# A minibinder against a bacterial acyltransferase

The target was a bacterial acyltransferase, with the sequence: MITPSELISFPGGRLEIGNSVYINRGTTISAFKSVTIGNNCQIGTHCIITDNDLHSAEDHLARPESRPVVIEDDTWLGTRVIVLKGVTIGRGSSIGAGSVVTRSIPRHSIAAGVPARVIRRLETR

The starting binder had the sequence: GKEVFSEEFFENMELFEIFLQKRFSPEQAIEIFRVFFEEYKEEAKKGSPKEAEKAEKVLARILRRLIKRAQ

All structures and changes in binding were computed, reflecting a model's assessment of each variant's interface rather than any measurement.

## The binder's helices at target Trp76, Thr45 and Ile119

The first variant put tyrosine in place of Phe16, which lay in the binder's first helix against target Trp76. The result was a predicted loss. Tyrosine kept that contact and added a hydrogen bond to target Ser94, but burying a hydroxyl may have cost more than the bond returned.

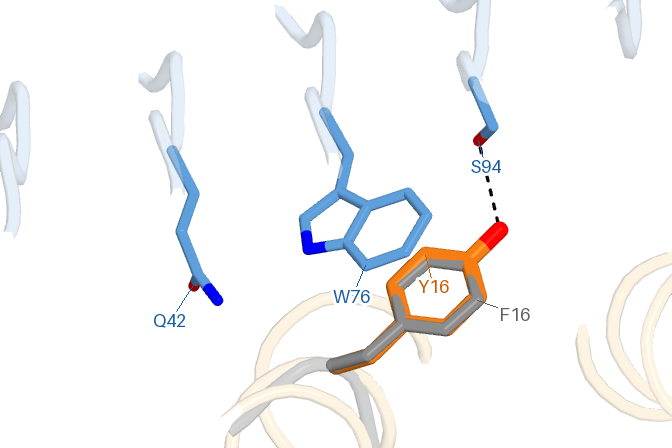
Tyrosine in place of Phe16 near target Gln42, Trp76 and Ser94, with the old side chain gray, the new one orange and target residues blue. Here and below, any dashes link polar atoms that lie close in one sampled model; a bond that most other predictions lack is treated as absent in the text.

Next came serine in place of Asn12, together with aspartate in place of Glu14. Asn12 hydrogen-bonded to target Thr45 and rested against Thr79, whereas Glu14 had no lasting partner. The pair brought a predicted loss. Ser12 only grazed target Trp76 and Thr79, and Asp14 remained free. Serine's short reach was a plausible cause, although neither substitution was tested alone.

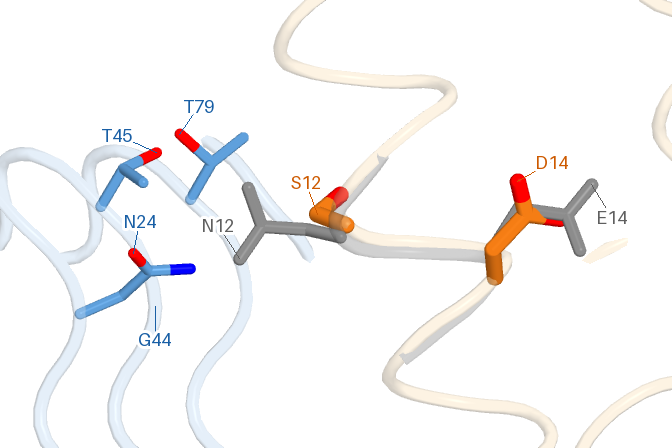
Serine in place of Asn12 and aspartate in place of Glu14, with target Asn24, Gly44, Thr45 and Thr79.

In the second helix, aspartate in place of Glu31 accompanied glutamine in place of Glu39. Glu31 formed a salt bridge with target Arg120 and touched Leu122, while Glu39 lay along target Ile119. A predicted loss followed. The shorter Asp31 no longer held the target, and Gln39 merely brushed Ala112 and Ile119. Lost reach, lost charge or both could have been responsible.

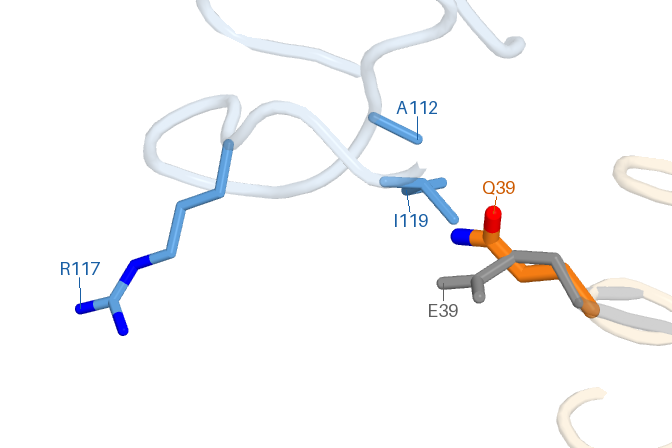
Glutamine in place of Glu39, with target Ala112, Arg117 and Ile119.

Tryptophan in place of Phe16 enlarged the ring facing target Trp76. The predicted loss was large. The new ring still met Trp76 but found no additional partner, suggesting that the site accommodated the extra bulk poorly.

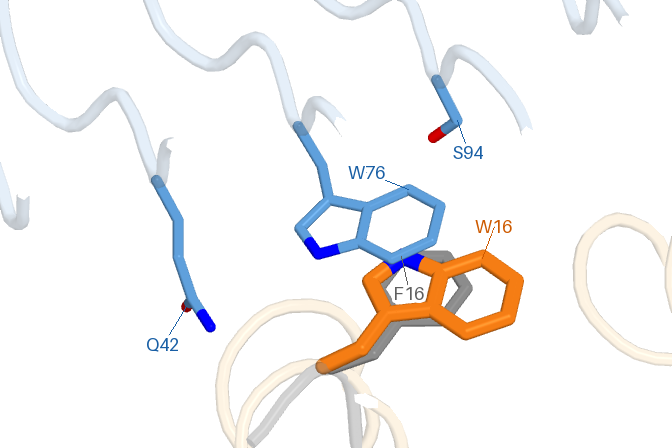
Tryptophan in place of Phe16, with target Gln42, Trp76 and Ser94.

Glutamine in place of Met13 altered another side chain resting on target Trp76. This gave a predicted gain, and the variant became the incumbent, the design against which further substitutions were made and judged. Gln13 itself made no persistent contact. Binder Leu15 now met Trp76 and Tyr40 settled against target Ala97, while Phe9, Phe24 and Phe36 left target Thr79, Gly92 and Trp76, respectively. The benefit may have come from this repacking, but the contacts did not clearly explain it.

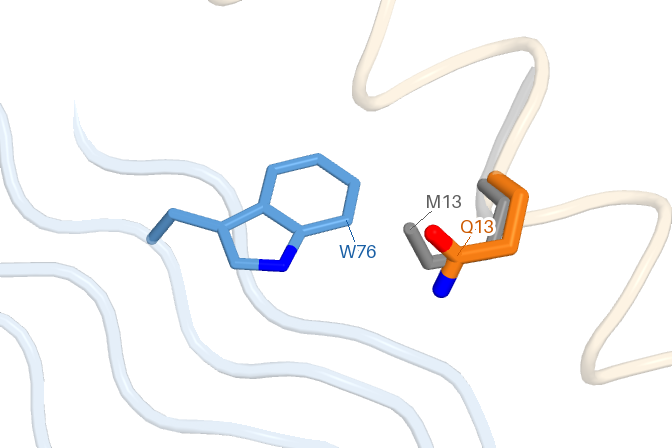
Glutamine in place of Met13, with target Trp76.

Leucine in place of Phe16 removed the ring that now touched both Trp76 and Ser94 of the target. The outcome was a predicted loss. Leucine retained only Trp76, although binder Glu8 and Asn12 gained hydrogen bonds to target Thr79. With smaller, larger and more polar replacements all faring worse, phenylalanine seemed to match this space particularly well.

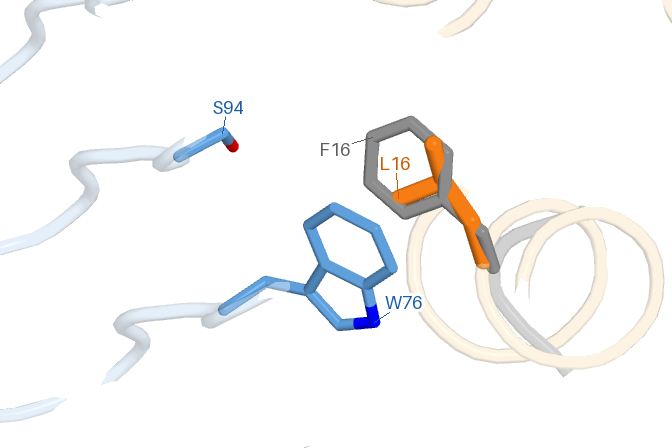
Leucine in place of Phe16, with target Trp76 and Ser94.

## The target's Arg25 region and Ile110 surface

Glutamate in place of Asn12 changed a residue that, in the incumbent, only skimmed target Asn24, Gly44, Thr45, Trp76 and Thr79. A predicted gain made this variant the new incumbent. Glu12 hydrogen-bonded to target Asn24 and to the backbone of Thr45 and Thr79, and lay against Gly44 and Thr79. Its longer side chain probably brought a good acceptor within reach of these donors. Meanwhile, binder Glu8 exchanged its bonds to target His46 and Arg80 for a salt bridge with Arg25.

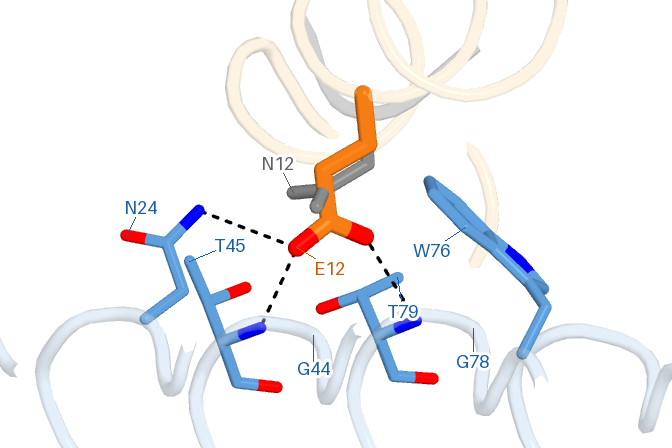
Glutamate in place of Asn12, with target Asn24, Gly44, Thr45, Trp76, Gly78 and Thr79.

Leucine in place of Phe36 reduced a second-helix side chain that covered target Ser94, Ile95, Gly96 and Ile110. Predicted binding was essentially unchanged, and the incumbent stood. Leucine touched only Ile110, which suggested that this hydrophobic contact was the useful part of the ring's footprint.

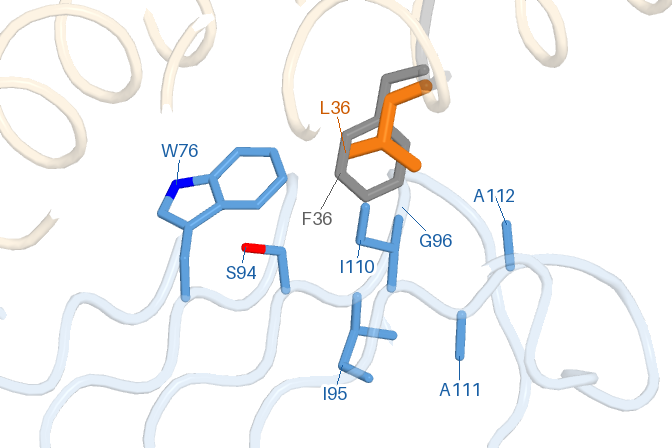
Leucine in place of Phe36, with target Trp76, Ser94 to Gly96 and Ile110 to Ala112.

Asparagine in place of Glu8 removed the charge from a residue that paired with target Arg25 and leaned on Thr45. It caused a large predicted loss. Asn8 still hydrogen-bonded to Arg25, but a neutral amide was probably a poor substitute for a carboxylate beside this basic patch.

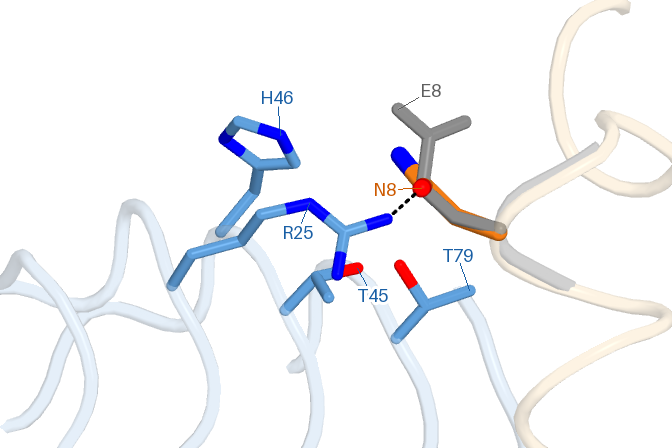
Asparagine in place of Glu8, with target Arg25, Thr45, His46 and Thr79.

Aspartate in place of Glu8 shortened the same partner of target Arg25 and Thr45 while preserving its charge. There was no appreciable predicted change, so Glu8 stayed. Asp8 kept the salt bridge and added hydrogen bonds to target Thr45 and His46. Since aspartate and asparagine are similar in size, the comparison pointed to charge as more important than length here.

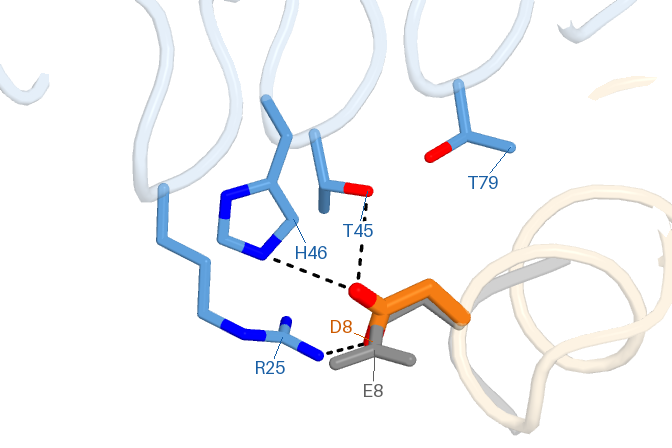
Aspartate in place of Glu8, with target Arg25, Thr45, His46 and Thr79.

Near the binder's N-terminus, glutamate in place of Lys2 reversed the charge of a residue with no regular target contact. The prediction remained about level, and the substitution was not kept. Glu2 also stayed clear of the target. Binder Glu12 gained a hydrogen bond to target Thr45 and Glu8 lost its bridge to Arg25, so that particular pairing appeared dispensable while position 8 remained acidic.

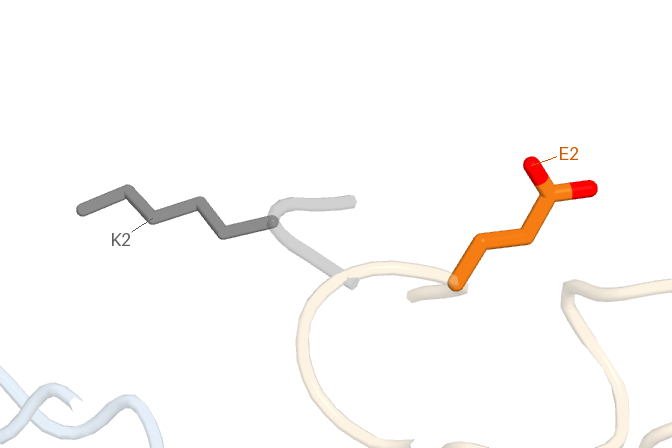
Glutamate in place of Lys2, with the old binder overlaid on the new pose and no target residue near enough to draw.

## The binder's loops and neighboring helical contacts

Glutamate in place of Phe24 put an acid in the loop between the first and second helices, where the ring had rested on target Leu122. A large predicted loss resulted, and the binder could not be placed reliably. Removing a hydrophobic contact while bringing negative charge near target Asp74 was one possible explanation.

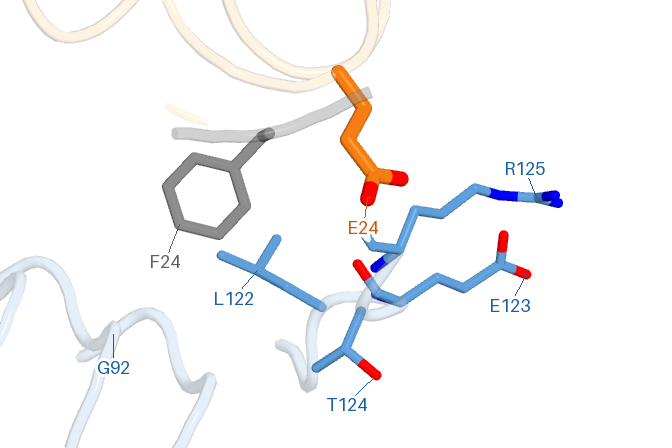
Glutamate in place of Phe24, with target Gly92 and Leu122 to Arg125.

Tyrosine in place of Lys2 introduced a ring where lysine had made no lasting contact. Predicted binding hardly moved, and lysine was retained. Tyr2 just reached target Gly98, consistent with a position too peripheral to matter much.

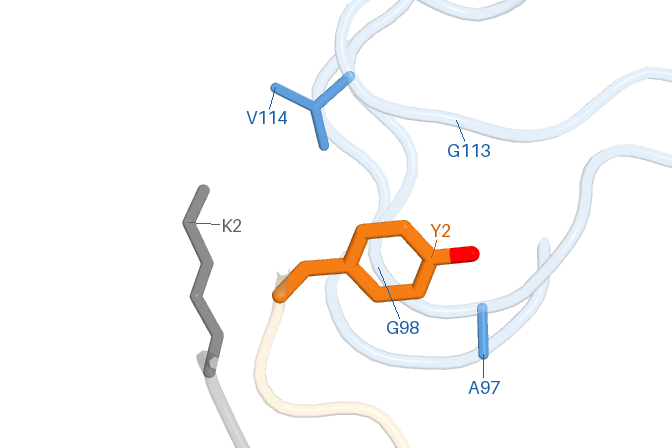
Tyrosine in place of Lys2, with the old binder overlaid on the new pose and target Ala97, Gly98, Gly113 and Val114 drawn.

Methionine in place of Phe16 was combined with threonine in place of Phe36. The former ring touched target Trp76 and Ser94, and the latter Ser94 through Gly96 and Ile110. Together the substitutions produced a large predicted loss and left the binding pose uncertain. Removing both rings probably hollowed out the hydrophobic center of the interface, though their separate costs were unknown.

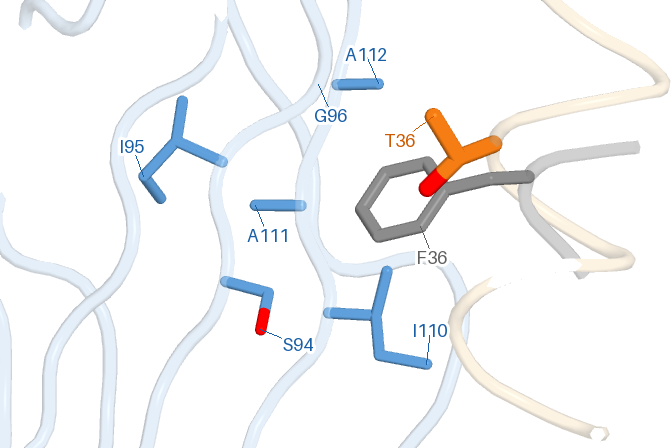
Threonine in place of Phe36, with target Ser94 to Gly96 and Ile110 to Ala112.

Glycine in place of Glu12 deleted the side chain that bonded to target Asn24 and the backbone of Thr45 and Thr79. This variant suffered a large predicted loss, with no dependable pose. Glycine could supply none of those side-chain bonds and may also have loosened the first helix.

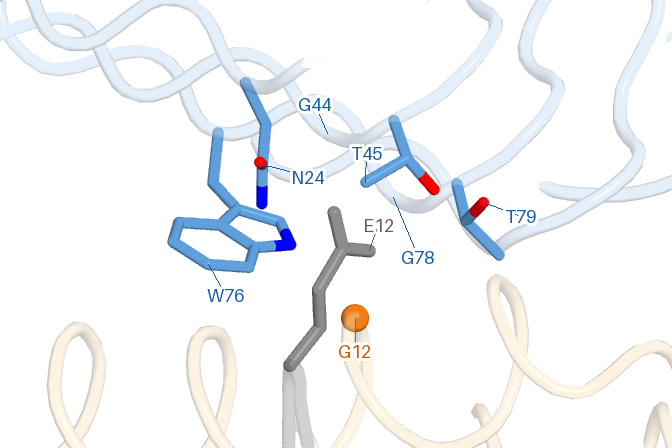
Glycine in place of Glu12, with target Asn24, Gly44, Thr45, Trp76, Gly78 and Thr79.

Another variant paired glutamine in place of Glu8 with glycine in place of Glu39. Glu8 bridged to target Arg25 and touched Thr45, while Glu39, in this incumbent, bridged to Arg117 and lay along Ile119. The combination gave a large predicted loss. Gln8 simply rested against Arg25, and Gly39 had no stable partner. This agreed with a preference for an acid at position 8, but the glycine could also have accounted for much of the effect.

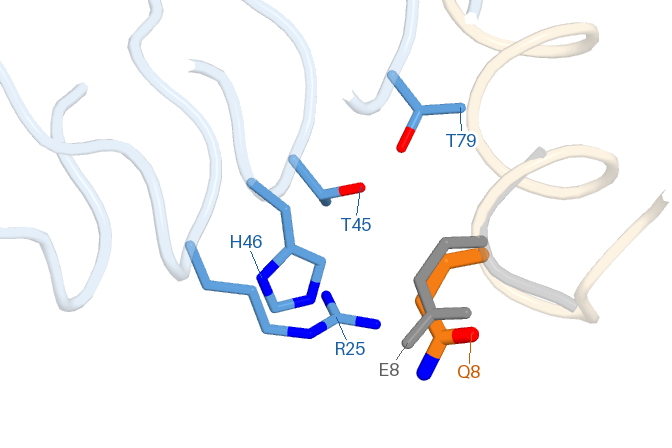
Glutamine in place of Glu8, with target Arg25, Thr45, His46 and Thr79.

Arginine in place of Phe24 was then combined with leucine in place of Phe36. The loop ring touched target Leu122, and the helical ring Ser94 through Gly96 and Ile110. The pair yielded a predicted gain, and both substitutions entered the incumbent.

Arg24 hydrogen-bonded to the backbone of target Asp74 and Gly92, while Leu36 again touched only Ile110. Binder Leu15 gained a backbone hydrogen bond to target Gln42, and Glu8 lost its bridge to Arg25. Because Leu36 alone had been neutral in the same background, arginine was the likelier source of the gain. Its long, positive side chain could donate to backbone carbonyls, which glutamate at this position could not.

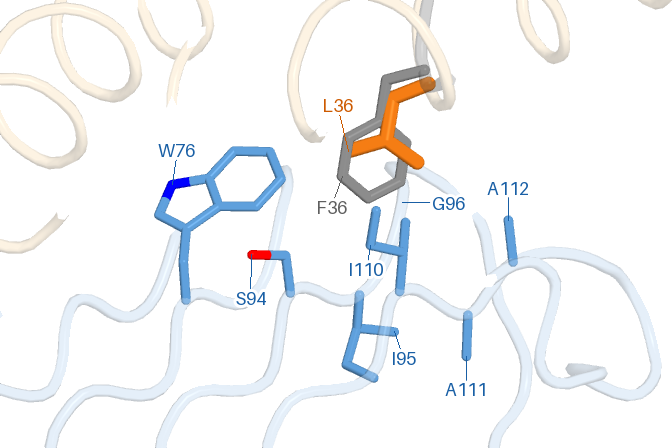
Leucine in place of Phe36, with target Trp76, Ser94 to Gly96 and Ile110 to Ala112.

## The contact at target Ala97

Phenylalanine in place of Tyr40 removed the hydroxyl from a second-helix residue that lay against target Ala97 and hydrogen-bonded to its backbone. The prediction showed a loss. Phe40 kept no consistent contact, implying that the hydroxyl helped hold the ring against the target.

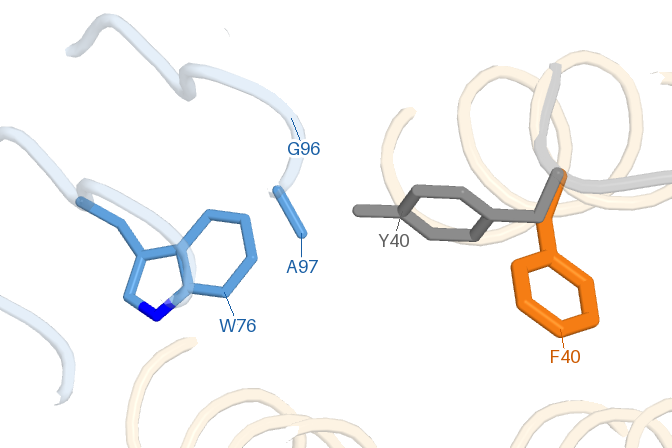
Phenylalanine in place of Tyr40, with target Trp76, Gly96 and Ala97.

Lysine in place of Tyr40 put a flexible donor at the same contact with target Ala97. This was a predicted loss. Lys40 preserved the backbone hydrogen bond but not the packing, and the return of the bridge between binder Glu8 and target Arg25 did not compensate. The site appeared to favor a ring and a donor together.

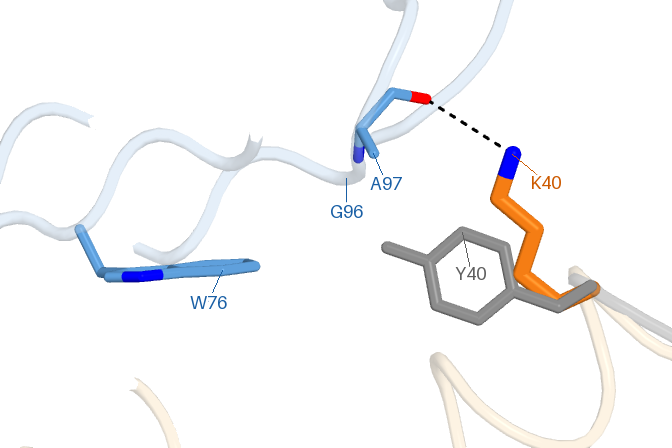
Lysine in place of Tyr40, with target Trp76, Gly96 and Ala97.

## The interface as a whole

The best design carried glutamate in place of Asn12, glutamine in place of Met13, arginine in place of Phe24 and leucine in place of Phe36. It showed a large predicted gain over the start, with a confidently modelled interface.

Its sequence was: GKEVFSEEFFEEQELFEIFLQKRRSPEQAIEIFRVLFEEYKEEAKKGSPKEAEKAEKVLARILRRLIKRAQ

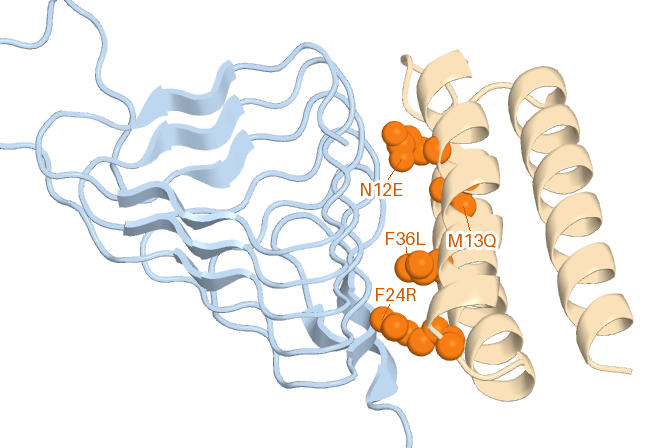
The final complex, with the target pale blue, the binder pale orange and side chains that differ from the start shown as orange spheres.

The predictions favored a hydrophobic center with well-placed polar groups around it. At the center, phenylalanine at binder position 16 suited target Trp76, while either leucine or phenylalanine at 36 served against target Ile110. Binder Phe9, Phe19, Ile32 and Val35 added packing but were never varied. Glutamine was preferred to methionine at 13, for unclear reasons.

Around this center, the predictions favored glutamate at binder position 12 to reach target Asn24 and the Thr45 backbone, an acid of either length at 8 near target Arg25 and His46, arginine at 24 for the backbone of target Asp74 and Gly92, and tyrosine at 40 for target Ala97. Glu31 and Glu39, facing target Arg120 and Ile119, seemed worth keeping, although they were changed only in combinations. Position 2 made little difference.

The choices to avoid, on these predictions, were a neutral amide at binder position 8, glycine and probably serine at 12, tyrosine, tryptophan or leucine at 16, glutamate at 24, and any residue at 40 offering only a ring or only a donor.